The starting design was a 113-residue nanobody directed at the stress response translation initiation inhibitor YciH from a Thermoproteota archaeon.

Target sequence: MGGEFLNSGSEEDIFSIGEILESLDKEQRKIKIRSEKRKFGKDVTVIEGISEESAPEITKHLKSKLACGGTYKNGRIELQGAHKLAVKQILQSLGYPEENIILVD

Starting nanobody: DVQLVESGGGLVQPGGSLRLSCAASESISIFLYMAWYRQGPGEQRELVAVILNNGRTYYADSVKGRFTISRDNAKNMVYLLMSNLRPEDTAVYYCNRLRGDPWGQGTQVTVSS

Here is the predicted structure of the unmutated complex.
Amino acid sequence: MGGEFLNSGSEEDIFSIGEILESLDKEQRKIKIRSEKRKFGKDVTVIEGISEESAPEITKHLKSKLACGGTYKNGRIELQGAHKLAVKQILQSLGYPEENIILVD
Amino acid sequence: DVQLVESGGGLVQPGGSLRLSCAASESISIFLYMAWYRQGPGEQRELVAVILNNGRTYYADSVKGRFTISRDNAKNMVYLLMSNLRPEDTAVYYCNRLRGDPWGQGTQVTVSS
Repeated sequence: MGGEFLNSGSEEDIFSIGEILESLDKEQRKIKIRSEKRKFGKDVTVIEGISEESAPEITKHLKSKLACGGTYKNGRIELQGAHKLAVKQILQSLGYPEENIILVD
Repeated sequence: DVQLVESGGGLVQPGGSLRLSCAASESISIFLYMAWYRQGPGEQRELVAVILNNGRTYYADSVKGRFTISRDNAKNMVYLLMSNLRPEDTAVYYCNRLRGDPWGQGTQVTVSS
């Protein structure tokens, strides 16, 4: 048995972070990010699926990172401007799995 | 960039208890997960416990029923309450995000035999 300490890809080798992440991902709601046009053609980025406990602080974080206005209301984060891809990247940096982030046209 | 500082480790007898603390430099409520890891002598770092931003928790089988992860968002703290400690729990313990930042110094837990 060569390489007894090598990672062979066995599911039992290290309590793979991937296995835990898969279990956690099955329990997480999908995050939906869409663009909307408002009056006078203004772009708004809308995010749904963030928990109500986390959403106020995440809104503050997004506004700071994107230097834009925004609010959390009625279960949705709304940001001034077209930020759909940037929001996805920021949420990934906060731990949201890419497969749970859905960009909606 | 969040900085995470672990503390609360020490020397304890088998069967004893310790509470580890993780102080964060900014709000932890924006992260989807916070986690504790550990690394024993000559061992790979392993995931020990996870807490989600909604309060749900997950544990490695080796610590289930003995360890409790918790968080205090107002204080930007994550905790690991360890009870019924065994010599096998001897390790440096690290707090981090699940998909996270560079490792901190950690805090040493030594369970004397």

Residues are numbered sequentially along each chain, not by an antibody scheme. All structures and binding effects here are computed estimates, which only experiment could confirm.

In CDR1, the nanobody's Ile30 lay against target Glu57, Ile58, His61 and Leu94, while its Leu32 formed a backbone-to-backbone hydrogen bond with that same leucine. CDR2 covered target Leu24 and made polar contacts with Glu27, Ser54 and Tyr96. CDR3 reached target Leu21, Asp25 and Ser93. Each round applied swaps to the parent sequence, the best nanobody so far.

Round 1 made L52I in CDR2, and the variant was predicted to bind tighter than the start. Leucine had rested on target Leu24, whereas isoleucine only grazed it. The pose shifted, and the binder's Tyr58 traded packing against target Glu27 for Ile20. The gain may therefore have come from reseating the nanobody. L52I was carried forward.

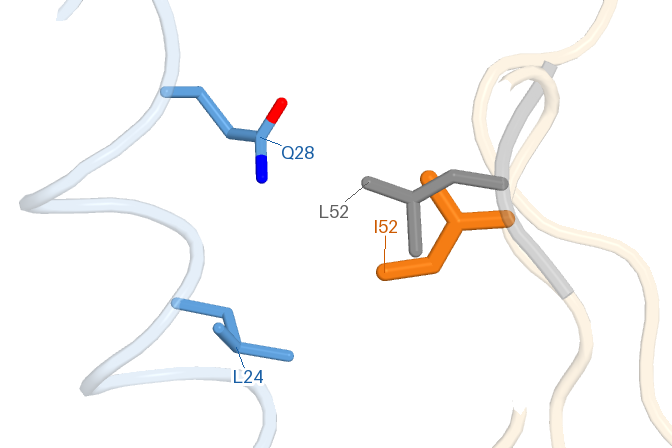
L52I near target Leu24 and Gln28, with the old side chain gray, the new one orange and target residues blue. Each close-up shows one of several predicted models, with close polar atoms joined by dashes; the description keeps to bonds found in a majority of the models.

Round 2 tried Y33H+N53Q+Y58W, which on this prediction would make binding weaker. His33 replaced a hydrogen bond to target Asp25 with one to the Gly95 backbone, Gln53 kept target Ser54 but lost Tyr96, and Trp58 retained tyrosine's partners. The binder's Arg99 also lost its salt bridge to target Asp25. The thinner polar network may have been the cost.

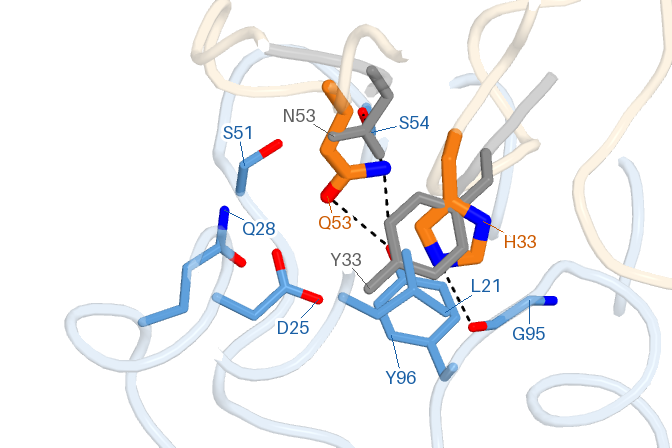
Y33H and N53Q among target Leu21, Asp25, Ser54, Gly95 and Tyr96.

With L32S in round 3, predicted binding was severely impaired. Serine kept the backbone bond to target Leu94 and still touched Gly95 and Tyr96, although the pose shifted. These contacts did not explain the drop, but a small polar side chain plausibly covered this surface less well than leucine.

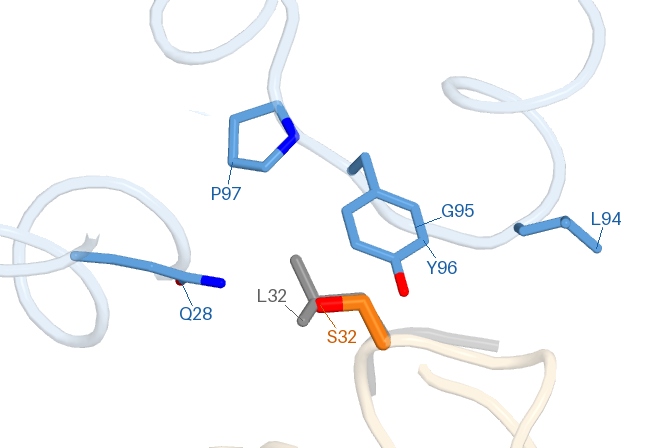
L32S beside target Leu94, Gly95 and Tyr96.

The round 4 variant, I52S+R99G+D101G, was predicted to bind more weakly than the parent sequence. Ser52 gave up the light touch on target Leu24, and Gly99 lost the salt bridge to Asp25. Position 101 had no lasting contact before or after. No single swap could be blamed.

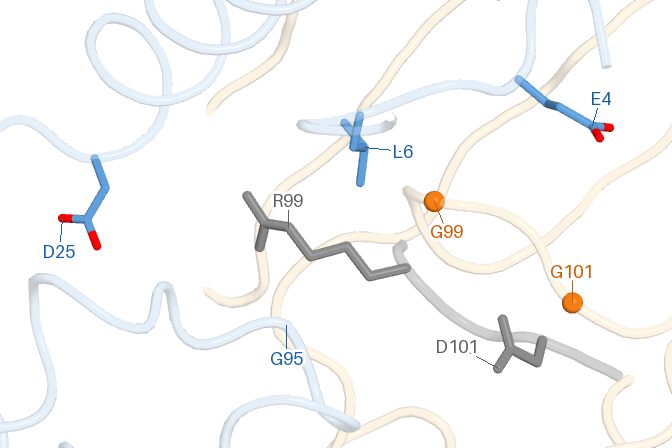
R99G and D101G with target Glu4, Leu6, Asp25 and Gly95.

Round 5 combined I30Q+R56Y+R97Y, which by this estimate would make binding far weaker. The nanobody adopted a different pose, with Gln30 detached from the patch around target Ile58 and Leu94. Tyr56 made no steady contact, and the backbone of Tyr97 bonded to target Gln28. Putting a polar amide in place of a well-packed isoleucine was a likely contributor.

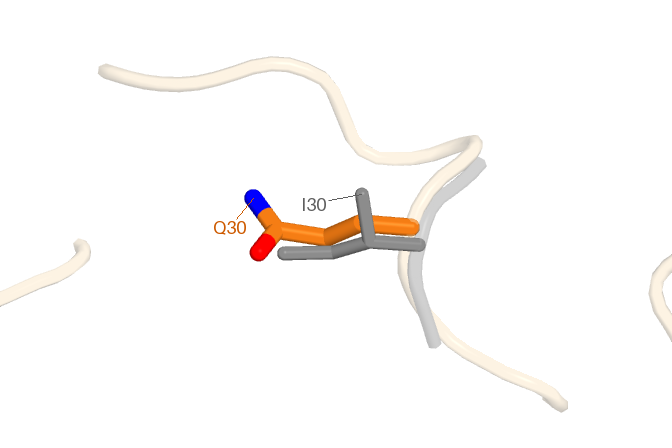
I30Q, with the old binder laid onto the new pose and no target residue close enough to draw.

Round 6 introduced S29Y+L32F+R97F, and modelled binding improved. Tyr29 preserved serine's backbone bond to target Ser54. Phe32 kept leucine's contacts and extended to target Leu21 and Pro97, while Phe97 settled against target Leu94 where arginine had only brushed Ser93. Added nonpolar packing probably outweighed the lost bond between binder Tyr33 and target Asp25. All three swaps joined the parent sequence.

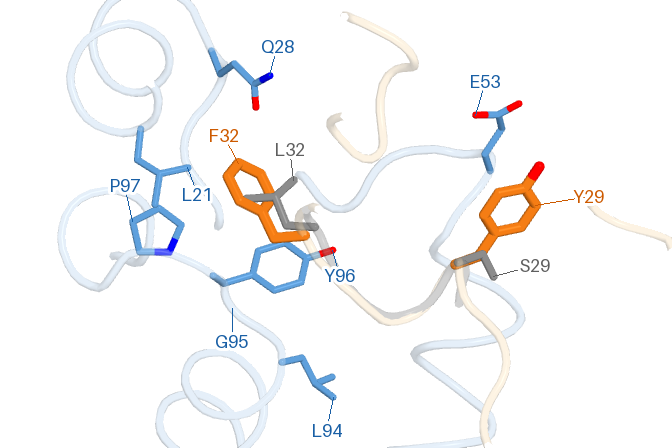
L32F and S29Y with target Leu21, Glu53, Leu94, Tyr96 and Pro97.

Round 7 tested F32Y, and variant and parent were predicted to bind about the same. The ring kept its packing, and its hydroxyl bonded to target Asp25, while binder Arg56 lost its salt bridge to target Glu27. A new hydrogen bond may bring little when both partners must first shed water. Phe32 stayed.

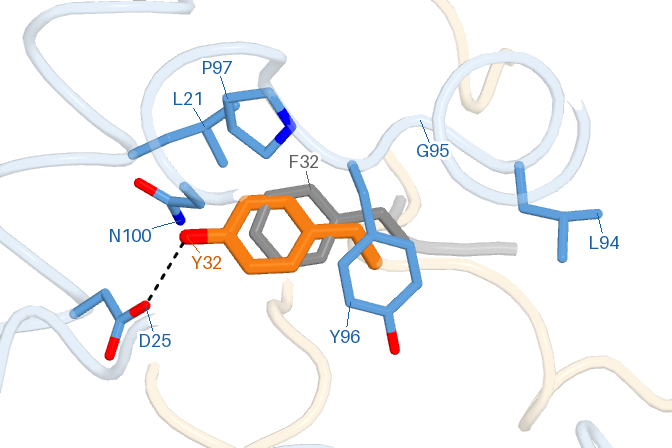
F32Y near target Leu21, Asp25, Tyr96 and Pro97.

In round 8, F31V+F32S+F97H was expected to make binding weaker. Val31 only skimmed target Leu94, although His97 still lay against it. Ser32 gained a hydrogen bond to target Gln28 but relinquished Leu21 and Pro97. The smaller side chains presumably buried less nonpolar surface.

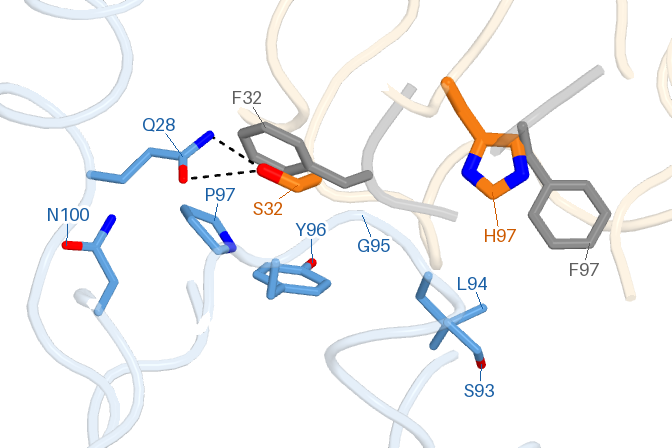
F32S and F97H with target Gln28, Ser93, Leu94 and Pro97.

Y58N, in round 9, impaired predicted binding. Tyrosine had spanned target Phe15 and Ile20, but the shorter asparagine reached only Ile20. That loss may have mattered with the rest of this parent sequence unchanged.

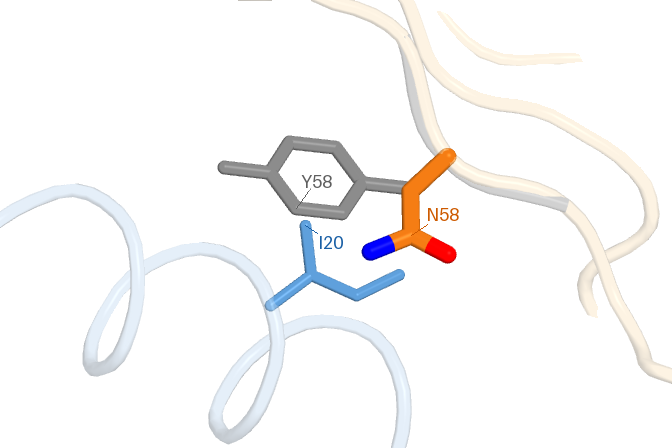
Y58N beside target Ile20, with the old binder laid onto the new pose.

Round 10 made I30F, and the variant was predicted to bind far more weakly. No reliable pose emerged, so its contacts could not be read. Isoleucine had fitted among target Glu57, Ile58, His61 and Leu94, a space perhaps too tight for a rigid ring.

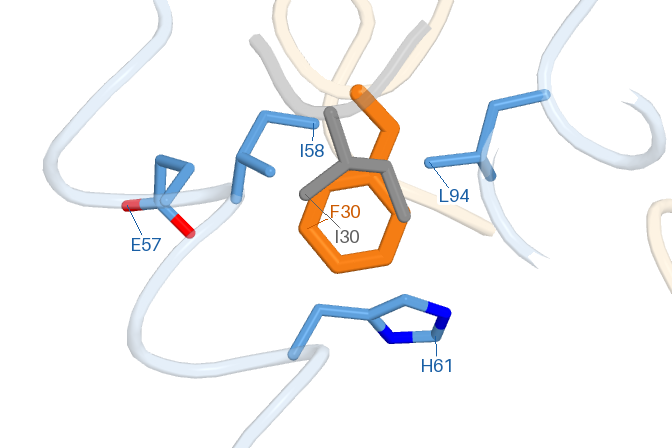
I30F with target Glu57, Ile58, His61 and Leu94.

Round 11 tried E26L+F32I+R56K, which on this prediction would weaken binding greatly. Again the placement was too uncertain to interpret. The swaps replaced a glutamate grazing target His61, the ring over target Tyr96 and Pro97, and the arginine paired with target Glu27, leaving the cause unresolved.

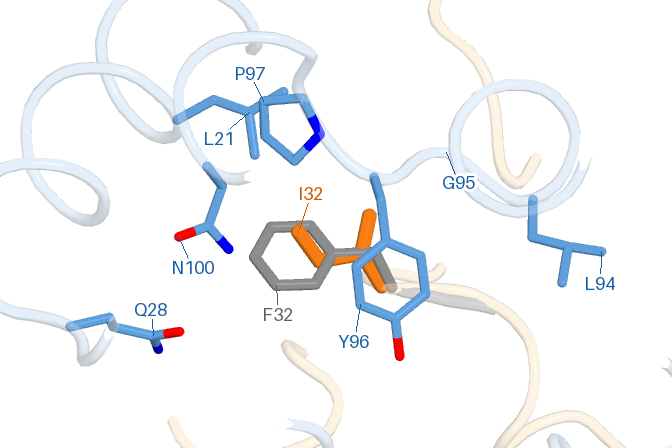
F32I laid onto the earlier design's pose, near target Leu21, Leu94, Tyr96 and Pro97.

With F32M+R56N+F97D in round 12, computed binding was heavily impaired. Met32 kept the backbone bond but lost target Leu21 and Pro97. Neutral Asn56 could not maintain the salt bridge to target Glu27, and Asp97 left target Leu94, as might be expected of a charge facing a hydrocarbon side chain.

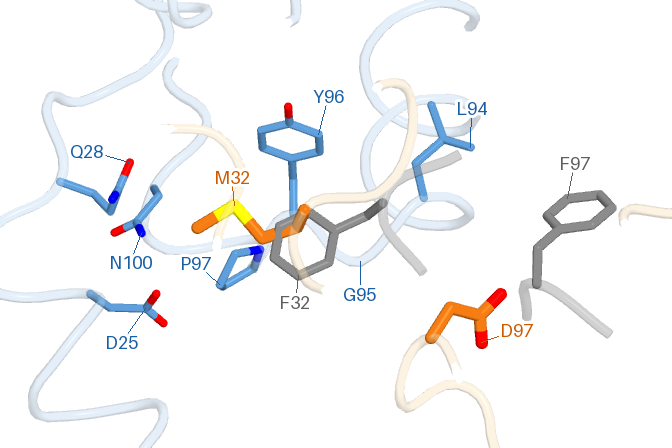
F32M and F97D with target Gln28, Leu94, Tyr96 and Pro97.

The round 13 variant, S27R+Y33F+Y58N, was predicted to bind about as well as the parent sequence, which was retained. Arg27 added a salt bridge to target Glu57, and Phe33 kept tyrosine's packing against target Ile17 and Leu21. Asn58 exchanged target Phe15 for Leu24. Since Y58N alone had been unfavorable, the other swaps may have compensated.

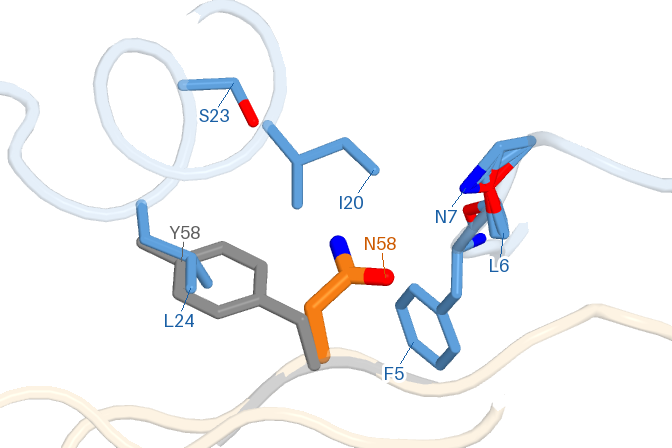
Y58N near target Ile20 and Leu24, with the old binder laid onto the new pose.

In round 14, F31Y was expected to make binding weaker. Both rings lay against target Leu94, and binder Asp1 even gained a salt bridge to target Lys65. The contacts offered no explanation, though the added hydroxyl may have suited this nonpolar spot poorly.

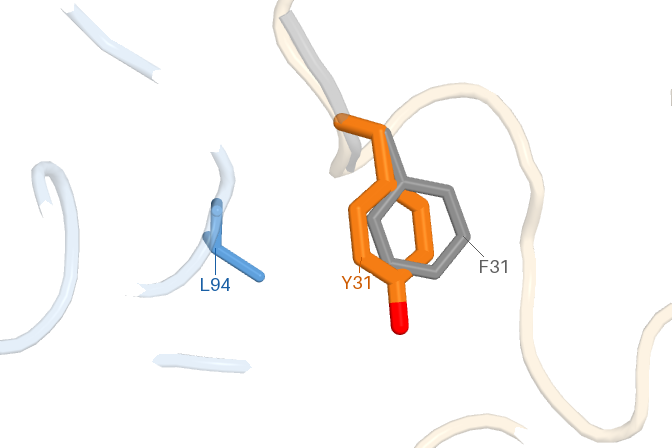
F31Y beside target Leu94.

Round 15 combined T57I+Y58G+R99G, and predicted binding improved. Ile57, newly in contact, and Gly58 both lightly touched target Leu24, while the old contacts of Tyr58 with target Phe15 and Ile20, and of Arg99 with target Ile17, disappeared. The pose shifted, bringing binder Phe32 and Ile52 against target Asp25, and binder Arg56 against Leu24. Removing bulk may have allowed a better seating. This variant became the parent sequence.

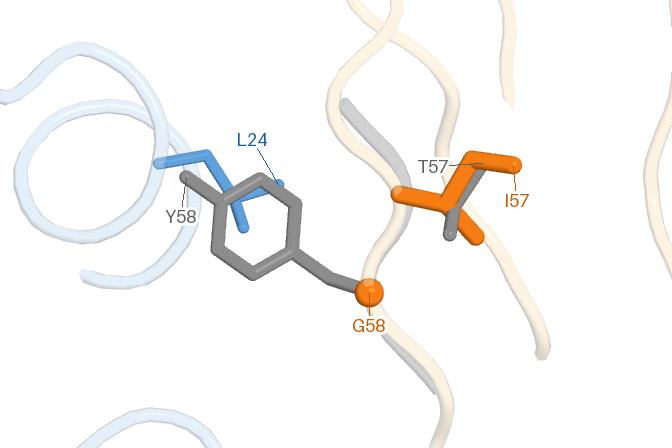
Y58G and T57I near target Leu24, with the old binder laid onto the new pose.

The round 16 variant, Y33L+L98I+G100N, was predicted to bind far more weakly. Leu33 only brushed target Leu21 and Leu24, where tyrosine had packed against Ile17 and Leu21. Ile98 slipped off target Ser93, and position 100 remained out of contact. Binder Phe32 also lost target Leu21 and Asp25, suggesting that the disturbance had spread.

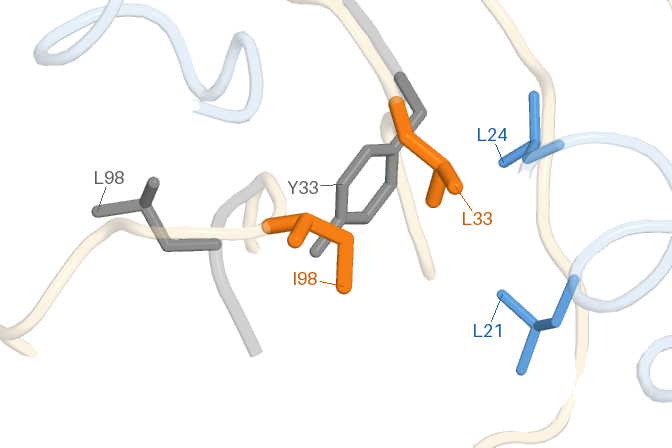
Y33L and L98I with target Leu21 and Leu24, the old binder laid onto the new pose.

Round 17 tried E26H+Y29G+L98I, which by this estimate would make binding weaker. His26 lost a faint contact with target His61, and Ile98 only grazed target Ser93 and Gly95. Gly29 kept the backbone bond to target Ser54, but neither it nor binder Ser27 rested on Glu57 any longer. Lost packing and a more flexible CDR1 could both have contributed.

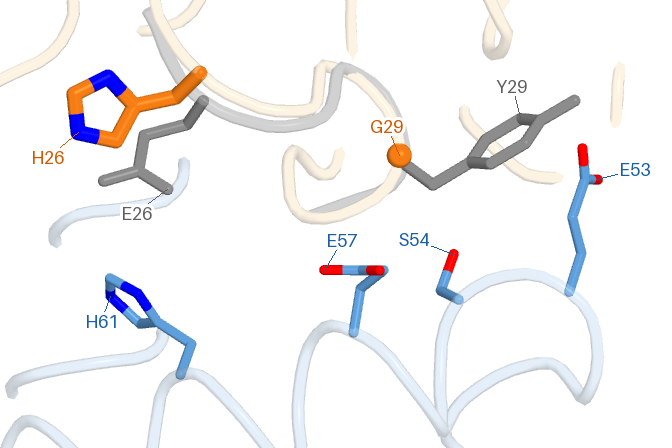
Y29G and E26H with target Glu53, Ser54, Glu57 and His61.

The best design overall came from round 15 and carried S29Y+L32F+L52I+T57I+Y58G+R97F+R99G. It had a confidently modelled interface and was predicted to bind far better than the start.

Final nanobody: DVQLVESGGGLVQPGGSLRLSCAASESIYIFFYMAWYRQGPGEQRELVAVIINNGRIGYADSVKGRFTISRDNAKNMVYLLMSNLRPEDTAVYYCNFLGGDPWGQGTQVTVSS

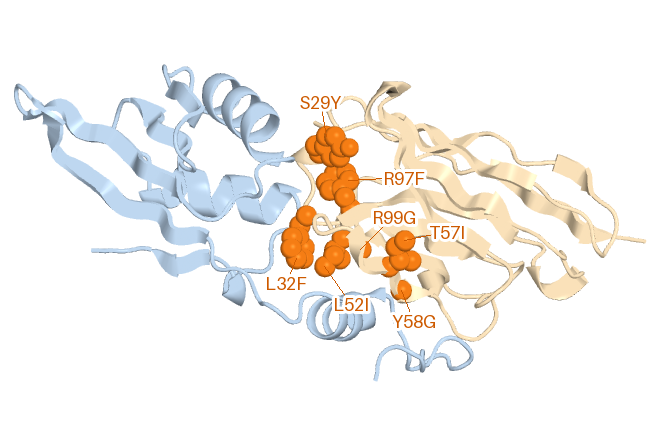
The final complex, with the target pale blue, the binder pale orange and side chains that differ from the start as orange spheres.

For this target, the predictions favor nonpolar coverage of Leu94, its neighboring loop, and the helix bearing Ile17, Ile20, Leu21 and Leu24. On the binder, they favor isoleucine at 30, phenylalanine at 31, and phenylalanine or tyrosine at 32, whose backbone bonds to target Leu94. Phenylalanine at 97 and tyrosine or phenylalanine at 33 also appear suitable, though tested only alongside other swaps. In CDR2, they favor isoleucine at 52 and are consistent with keeping Asn53 and Arg56 as hydrogen-bonding partners. Position 58 depends on context, and glycine there was favored in the company of Ile57 and Gly99.

The predictions argue against a bulky ring or, less certainly, a polar residue at binder position 30, a hydroxyl on the ring at 31, and a small polar residue at 32. They also caution against trading close packing for an extra hydrogen bond or salt bridge.